Student: The target is a DUF6878 domain-containing protein from Acidisoma.

Target sequence: MQDNQLSIIEANHARFDRLSAELLPLNKQAIFDALAAAGIEYVEVEFDGYGDEGSFQGIVAYKRDNQTVELPTCEIKLKTVNFATGSIEVKITTPGDATETMVSDFLEETHSGWEDGEGAFGQFTLTLADRSITLDYNERFIDSTHHDHAF

Starting binder: MKEEVRRFLRYLASFLSDEHVRFLRRRLSQATDPEEIAEVLEEAMRLFREDLSHLSPEEREALEDYWRYFLFRNGVRRPFFFFQ

In silico complex, binder last:
């Protein structure tokens, strides 16, 4: 492996991470604006990982009085970074897909390896009232109890 | 999932639909050894050819370089054939 190629890939990663972080507030605003326009008060995104297998279990939107509603299917524009060039591009997507991608990135940033071993489960909640995103994260572990017997 | 897999998936999101990135995330999170990783990525190349057909020559070269680097870092030593 050529050292120059490795250095270029690492520089591209740093650029991608920096630019993606700068775009996140704009993309978050686009997502919340679309959810607000649909009258949604909060969204829950569940995940569960175990045995090196993990998945997002579903995304559910709620309006007043905790009534479920379907996520809007309208198209929204997000800004993304082209890894190869560093160019800022527009991606057409839906609010549901955008939400899942955004919270997946948060989960990987905060709890990388969440699906490994005994795994973890939880949910993200997007709250429209204050435009917050919160994570309820539950890590599993093995515990044991000891018993002695004599005969 | 390994950090290198997570970084690679973030990179691939530049080129693939959200649905295809979620598919790769599931498959790569289940892969336990280098050969499984290579198989998943070879399958991805065949399945996502349409997504990738719109790449510029610069983008294609960058993707190929990173894909080979990723396989090397994950212990795959055999050649990988990209864009057949």
């Amino acid at each position: 492996m050529q050292d120059n190629q490795l250095s270029i890939i690492e520089a591209n990663h740093a650029r991608f991470d920096r630019l993606s972080a700068e775009l996140l507030p704009l993309n978050k605003q686009a997502i919340f604006d679309a959810l607000a326009a649909a009258g949604i008060e909060y969204v829950e995104v569940e995940f569960d990982g175990y045995g090196d297998e993990g998945s997002f279990q579903g995304i559910v939107a709620y309006k007043r009085d905790n009534q479920t509603v379907e996520l809007p299917t309208c198209e929204i524009k997000l800004k993304t970074v082209n890894f190869a060039t560093g160019s800022i591009e527009v991606k057409i997507t839906t609010p549901g897909d955008a939400t899942e991608t955004m919270v997946s990135d948060f989960l990987e940033e905060t709890h990388s390896g969440w699906e490994d071993g005994e795994g973890a489960f939880g949910q993200f909640t997007l709250t429209l009232a204050d435009r917050s995103i919160t994570l309820d994260y539950n890590e599993r572990f093995i515990d044991s109890t000891h018993h002695d017997h004599a005969f | 999932m390994k950090e290198e897999v997570r970084r690679f998936l973030r990179y691939l999101a530049s080129f693939l639909s959200d649905e295809h990135v979620r598919f790769l995330r599931r498959r790569l999170s289940q892969a336990t050894d280098p050969e499984e990783i290579a198989e998943v990525l070879e399958e991805a190349m065949r399945l996502f050819r349409e997504d990738l057909s719109h790449l510029s020559p610069e983008e294609r070269e960058a993707l190929e370089d990173y894909w080979r680097y990723f396989l090397f870092r994950n212990g795959v030593r055999r050649p990988f054939f990209f864009f057949q």

Tutor: None of these binders has been made or tested, so every structure and effect on binding is a prediction.

Student: What happens with Arg26→His and Gln30→Ala in the binder's second helix, plus Ala62→Arg in its fourth?

Tutor: Together they are expected to hurt, so the starting design stays. Neither it nor the variant has a reliable placement on the target, leaving no contacts to explain the difference.

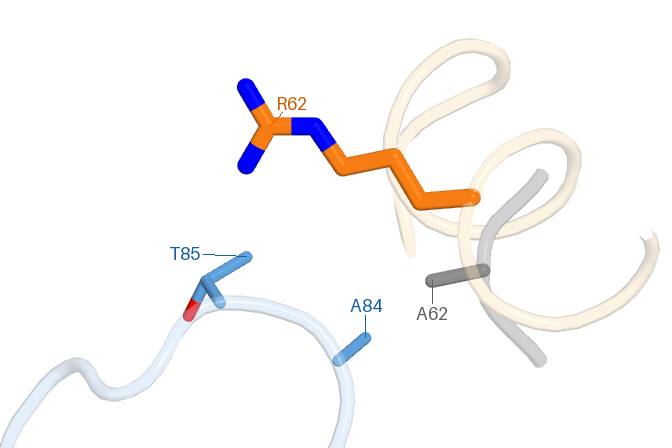
Ala62→Arg near target Ala84 and Thr85, with the old side chain in gray, the new in orange and target residues in blue. Only one of the repeated predictions is pictured each time, with dashes for its possible hydrogen bonds; only those that persist from model to model count as bonds in the text.

Student: And Glu3→His, in the first helix?

Tutor: That is expected to help, and it becomes the best design so far. The change removes a negative charge, but His3 makes no lasting contact with the target, so the reason is unclear.

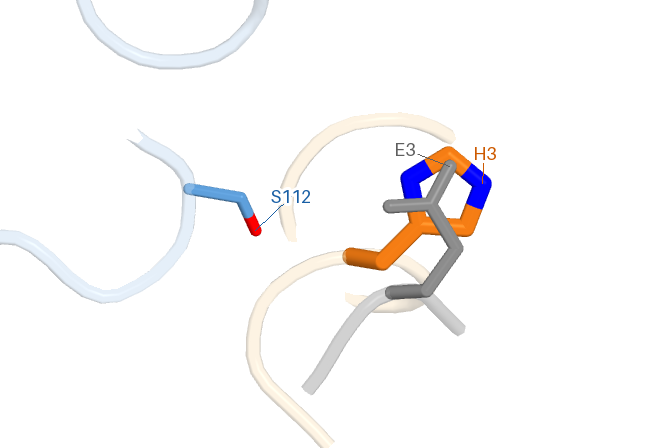
Glu3→His near target Ser112.

Student: What about Tyr11→Leu in the first helix with Tyr69→Asp in the fourth?

Tutor: The pair is expected to hurt badly and is dropped. Tyr11 packs against target His13, Phe16 and Phe83 and hydrogen-bonds to Asp17, while Tyr69 lies on target Met1, Leu6 and Ile9. The variant has no dependable pose. Leucine cannot hydrogen-bond through its side chain, and aspartate suits a greasy patch poorly, so either could be responsible.

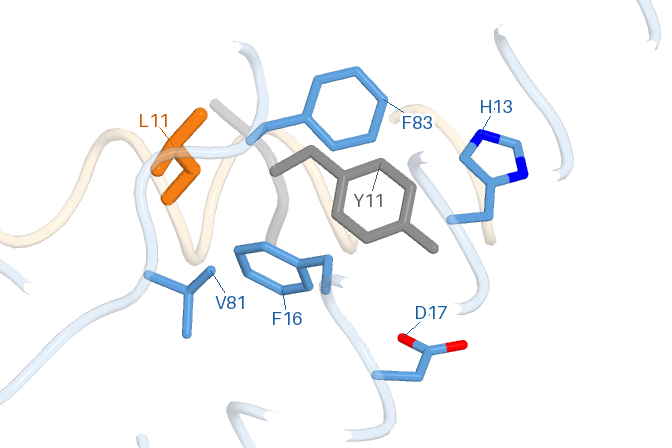
Tyr11→Leu, laid onto the earlier design's pose, with target His13, Phe16, Asp17, Val81 and Phe83.

Student: How do Arg6→Phe and Ser14→Asn fare, both in the first helix?

Tutor: They are expected to help, and both carry forward. Phe6 still packs on target Glu108, without arginine's salt bridge. Ser14 bonds to the backbone of target Val81 and Phe83, whereas the longer Asn14 hydrogen-bonds to Thr80 and Glu89 on the target's strands. Binder Arg10 also trades a salt bridge with target Asp17 for one with Glu109, and binder Tyr11 and the Ala13 backbone gain hydrogen bonds to target His13 and Lys91, respectively. The credit can't be divided between the changes.

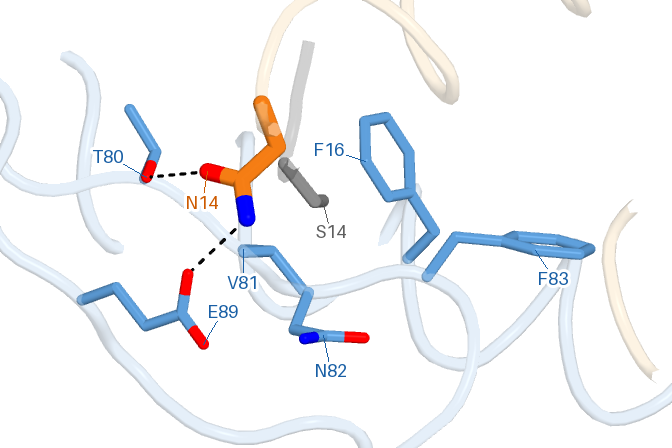
Ser14→Asn with target Phe16, Thr80, Val81, Asn82, Phe83 and Glu89.

Student: Suppose the only change is Tyr11→Arg?

Tutor: It is expected to hurt, so Tyr11 stays. Arginine keeps the hydrogen bond to target His13 and the packing on His13, Phe16 and Phe83, and adds a salt bridge to Asp17. However, binder Arg7 stops packing on His13, and binder Arg10 on Phe16. Three arginines so close together may get in each other's way.

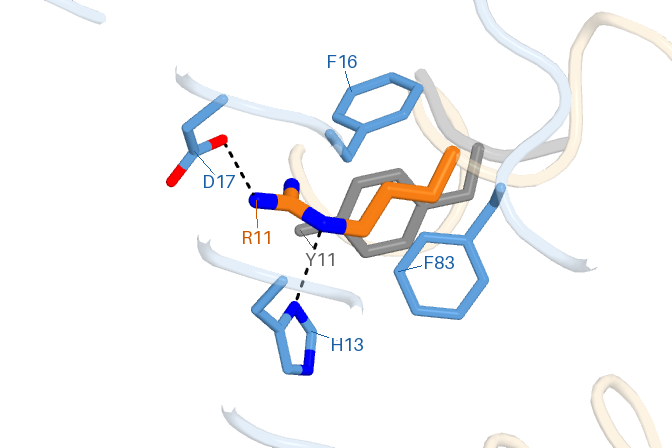
Tyr11→Arg with target His13, Phe16, Asp17 and Phe83.

Student: What of Lys2→Phe near the binder's start, with Glu59→Ala and Tyr69→Phe in the fourth helix?

Tutor: These are expected to hurt a great deal, and none is kept. Lys2 forms salt bridges with target Glu115 and Asp116, and Glu59 hydrogen-bonds to target Asn82 and packs on Ala84. The replacements cannot make those polar links, and Phe69 lacks the hydroxyl of the tyrosine covering target Met1, Leu6 and Ile9. The placement becomes uncertain, with no single change clearly to blame.

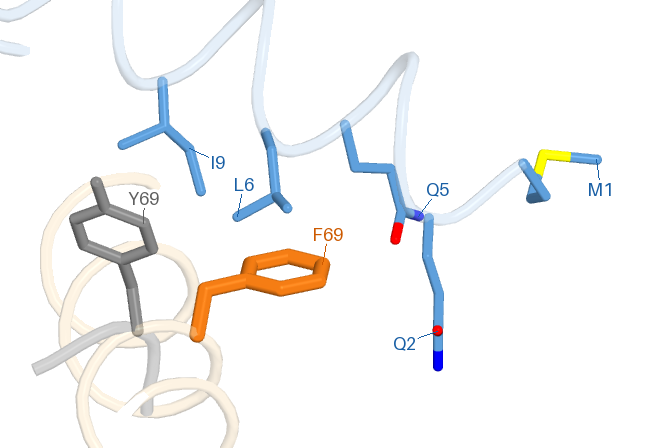
Tyr69→Phe with target Met1, Gln2, Gln5, Leu6 and Ile9.

Student: And Arg10→Val, in the first helix?

Tutor: Expect it to hurt sharply, so Arg10 remains. The arginine packs on target Phe16 and Asp105 and forms salt bridges with Asp105 and Glu109. Valine has neither the reach nor the charge, which probably explains why the variant finds no settled position.

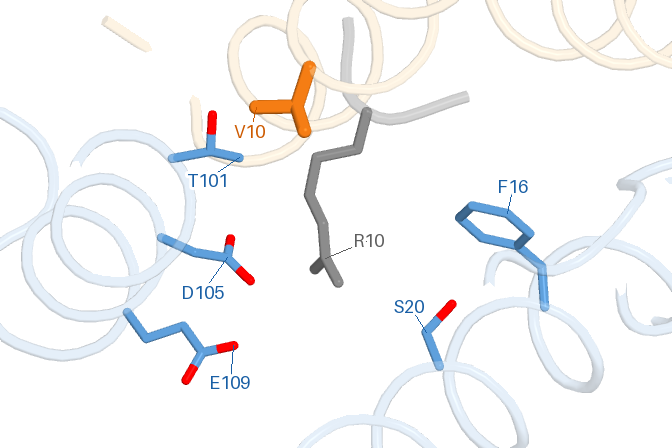
Arg10→Val with target Phe16, Ser20, Thr101, Asp105 and Glu109.

Student: What does Leu16→Ala do, in the loop after that helix?

Tutor: It is expected to hurt severely and is discarded. Leu16 only grazes target Lys91, yet the variant cannot be placed reliably. So slight a contact doesn't explain that; perhaps the leucine supports the binder's own fold.

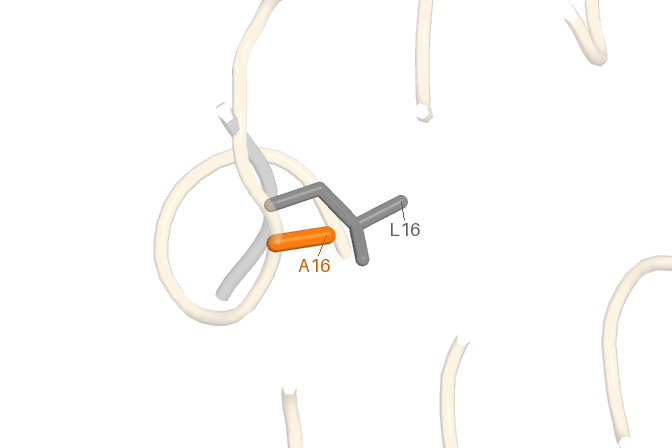
Leu16→Ala, with no target residue close enough to be drawn.

Student: And Phe15→Pro, at the end of the first helix?

Tutor: This is also expected to hurt greatly, so Phe15 stays. It merely brushes target Asn82, but with proline the pose is uncertain. Losing the ring or distorting the backbone might unsettle the neighboring binder Asn14.

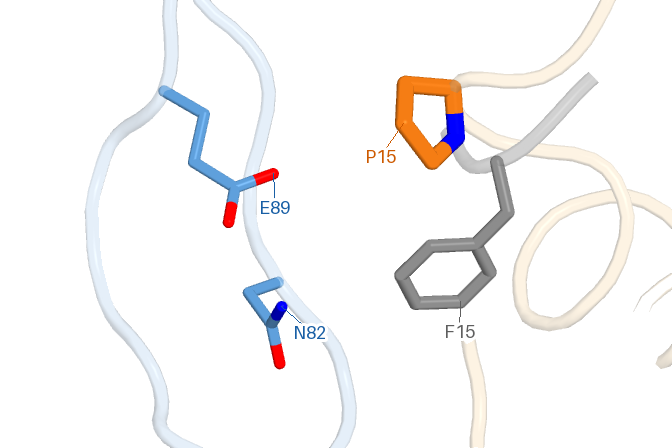
Phe15→Pro with target Asn82 and Glu89.

Student: How about Phe6→Asn in the first helix and Asp65→Leu in the fourth?

Tutor: The combination is expected to hurt considerably and is set aside. Phe6 rests on target Glu108, and Asp65 lightly touches target Met1 and Ile9. No trustworthy pose remains. Asparagine offers less packing surface than phenylalanine, but the leucine could be at fault too.

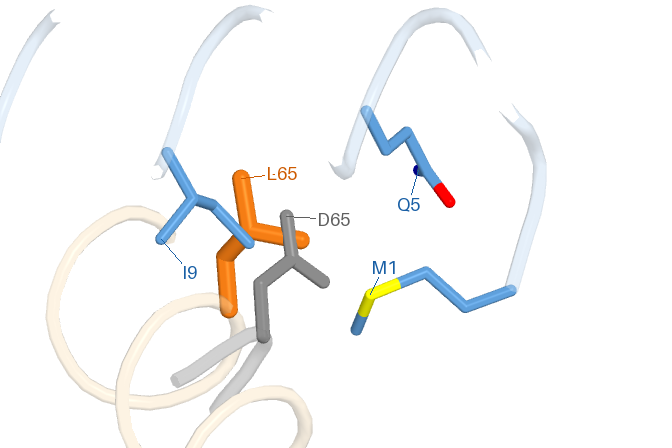
Asp65→Leu with target Met1, Gln5 and Ile9.

Student: What about Tyr11→His, with Asp18→Glu and Arg22→Glu in the second helix?

Tutor: They are expected to hurt heavily, and the best design so far stands. The variant has no clear placement. Histidine is smaller than the tyrosine covering target His13, Phe16 and Phe83. Asp18 pairs with target Lys91 but lies near the like-charged Asp97, with which binder Arg22 forms a salt bridge. Two glutamates there might repel Asp97, though the effects can't be separated.

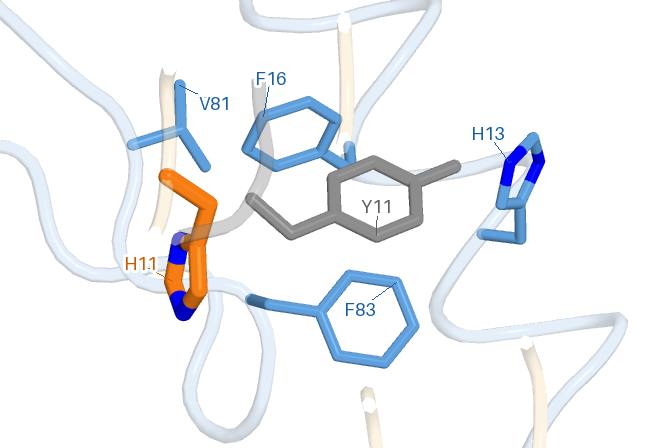
Tyr11→His with target His13, Phe16, Val81 and Phe83.

Student: And Arg7→Gln, Tyr11→Arg and Asp18→Asn together?

Tutor: This set is expected to help, giving a new best design so far. Arg7 is bonded to target His13 and Asp17, whereas Gln7 only skims Asp17. Arg11 makes that salt bridge instead, while keeping tyrosine's contacts with His13, Phe16 and Phe83. Neutral Asn18 hydrogen-bonds to target Lys91 without the repulsion from Asp97. Binder Met1 gains contacts with target Glu108, Gly113 and Glu115, as binder Lys2 loses its salt bridges.

Since Arg11 alone is expected to hurt, its companions matter, perhaps by easing the crowding of like charges.

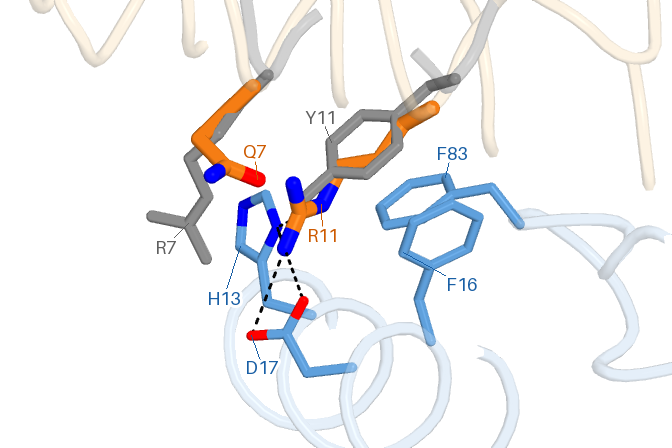
Tyr11→Arg and Arg7→Gln with target His13, Phe16, Asp17 and Phe83.

Student: From there, what does Arg11→Asn do?

Tutor: It is expected to hurt a lot, so Arg11 is retained. Asparagine can hydrogen-bond, but is probably too short to span target His13, Phe16 and Phe83, and has no charge for Asp17. The binder's position becomes doubtful.

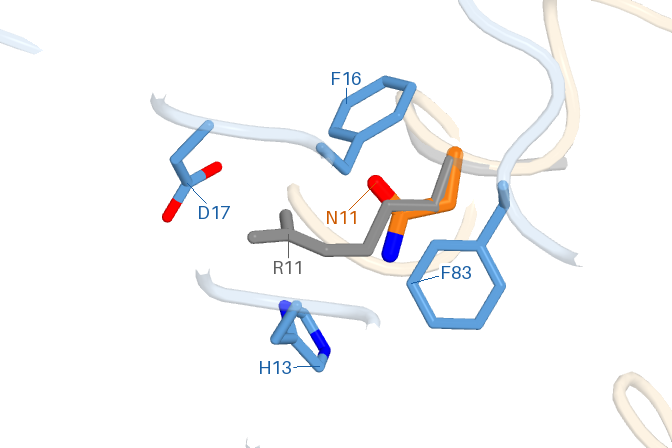
Arg11→Asn with target His13, Phe16, Asp17 and Phe83.

Student: And Phe15→Ile?

Tutor: That is expected to hurt substantially, and Phe15 stays. The ring now packs on target Asn82, while isoleucine makes no stable contact. Binder Asn14 also loses its hydrogen bond to target Thr80, and binder Asn18 its bond to Lys91. Together with the proline result, this suggests the ring helps position its neighbors.

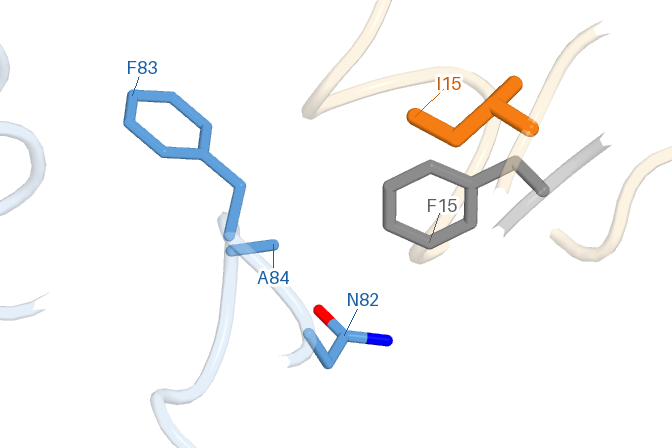
Phe15→Ile with target Asn82, Phe83 and Ala84.

Student: What about Arg11→Phe?

Tutor: Phenylalanine is expected to hurt greatly and is not adopted. Its ring could in principle pack on target Phe16 and Phe83, but it offers no hydrogen bond to His13 or salt bridge to Asp17, and no convincing pose emerges. Bulk alone seems insufficient, since tyrosine and arginine both add a polar tip.

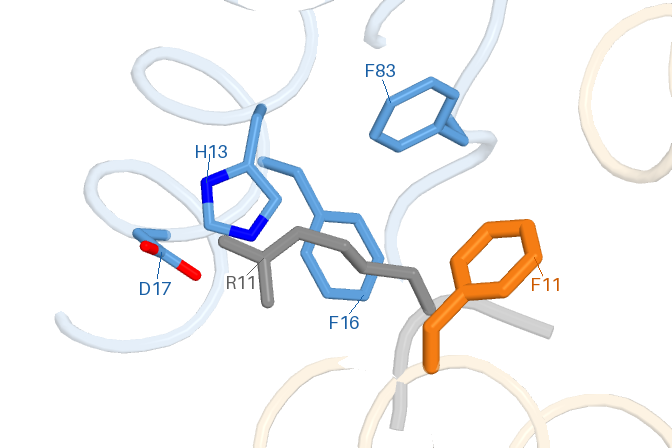
Arg11→Phe with target His13, Phe16, Asp17 and Phe83.

Student: How does Tyr66→Glu fare, in the fourth helix?

Tutor: It is expected to help greatly, and it joins the best design so far. Tyr66 packs on target His13 and Phe83; glutamate keeps both contacts and adds a hydrogen bond to His13. Binder Tyr69 now packs on His13 too, although binder Arg11 loses its salt bridge to target Asp17. A slimmer side chain that accepts a hydrogen bond seems to fit better around this histidine.

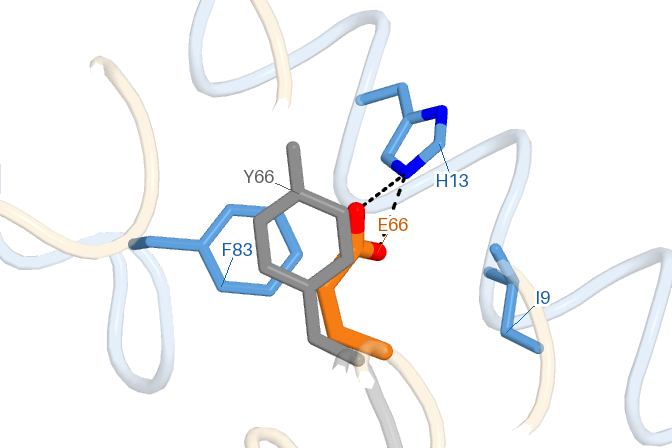
Tyr66→Glu with target Ile9, His13 and Phe83.

Student: And Ser29→Arg in the second helix with Ala44→Met in the third?

Tutor: They are expected to make little difference and are not kept. Neither original residue holds a contact, nor does Met44. In a shifted pose, Arg29 packs on target Phe56 and Trp114 and forms a salt bridge with Glu100. Binder Lys2 and His3 gain contacts while binder Met1 loses its own, so gains and losses may cancel.

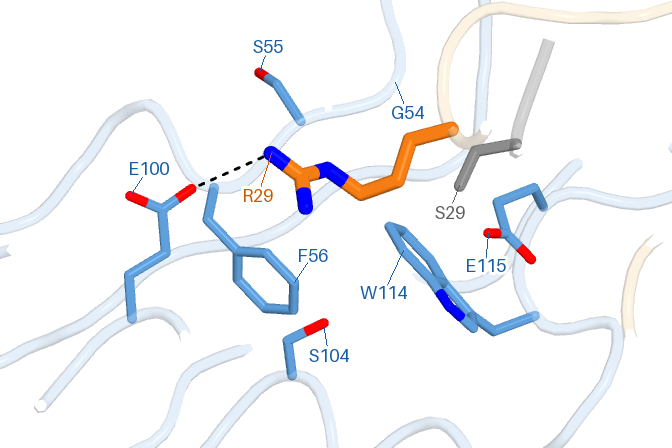
Ser29→Arg, with the old binder laid onto the new pose, among target Gly54, Ser55, Phe56, Glu100, Ser104, Trp114 and Glu115.

Student: What about Arg26→Glu and Ser29→Arg, with Thr32→Ser in the following loop?

Tutor: They are expected neither to help nor to hurt appreciably, and are left out. Positions 26 and 32 make no persistent contact before or after, and Arg29 only brushes target Asp52 and Glu53.

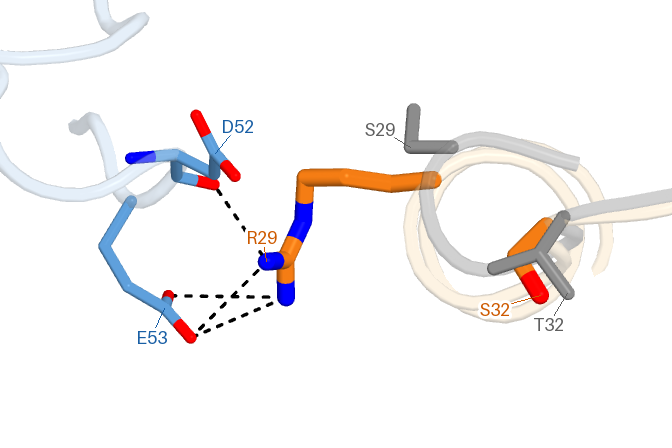
Ser29→Arg and Thr32→Ser with target Asp52 and Glu53.

Student: Which design is best overall?

Tutor: The one carrying Glu3→His, Arg6→Phe, Arg7→Gln, Tyr11→Arg, Ser14→Asn, Asp18→Asn and Tyr66→Glu. It is predicted to bind far better than the start, with a confidently modelled interface.

Final binder: MKHEVFQFLRRLANFLSNEHVRFLRRRLSQATDPEEIAEVLEEAMRLFREDLSHLSPEEREALEDEWRYFLFRNGVRRPFFFFQ

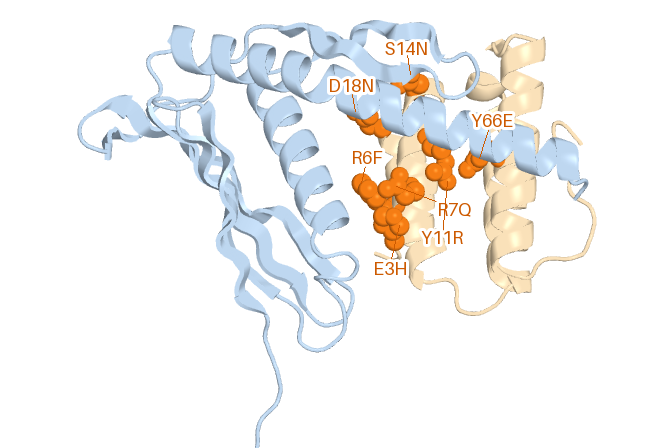
The whole final complex, with the target pale blue, the binder pale orange and side chains that differ from the start as orange spheres.

Student: So what does this target want from a binder?

Tutor: The predictions favor an interface carried by the binder's first and fourth helices, centered on target His13, Phe16 and Phe83. Binder position 11 does best with a large, polar-tipped side chain that packs on all three and hydrogen-bonds to His13: tyrosine, or arginine when accompanied by Gln7 and Asn18. Glutamate at 66 bonds to the same histidine, and Arg10 supplies the reach to cover Phe16.

Around that center, the favored design has Asn14 bonding to target Thr80, Val81 and Glu89, with Phe15 and Glu59 against target Asn82. Binder Tyr69 covers the greasy patch of target Met1, Leu6 and Ile9, Phe6 lies across target Asp105, Glu108 and Glu109, and the backbone of binder Met1 bonds to target Gly113 and Glu115.

The predictions argue against short or purely nonpolar side chains at 11, valine at 10, and arginines at 7, 10 and 11 together. They also favor keeping Phe15 and Leu16, whose modest contacts understate their importance, and show little gain from reaching for more target surface at position 29.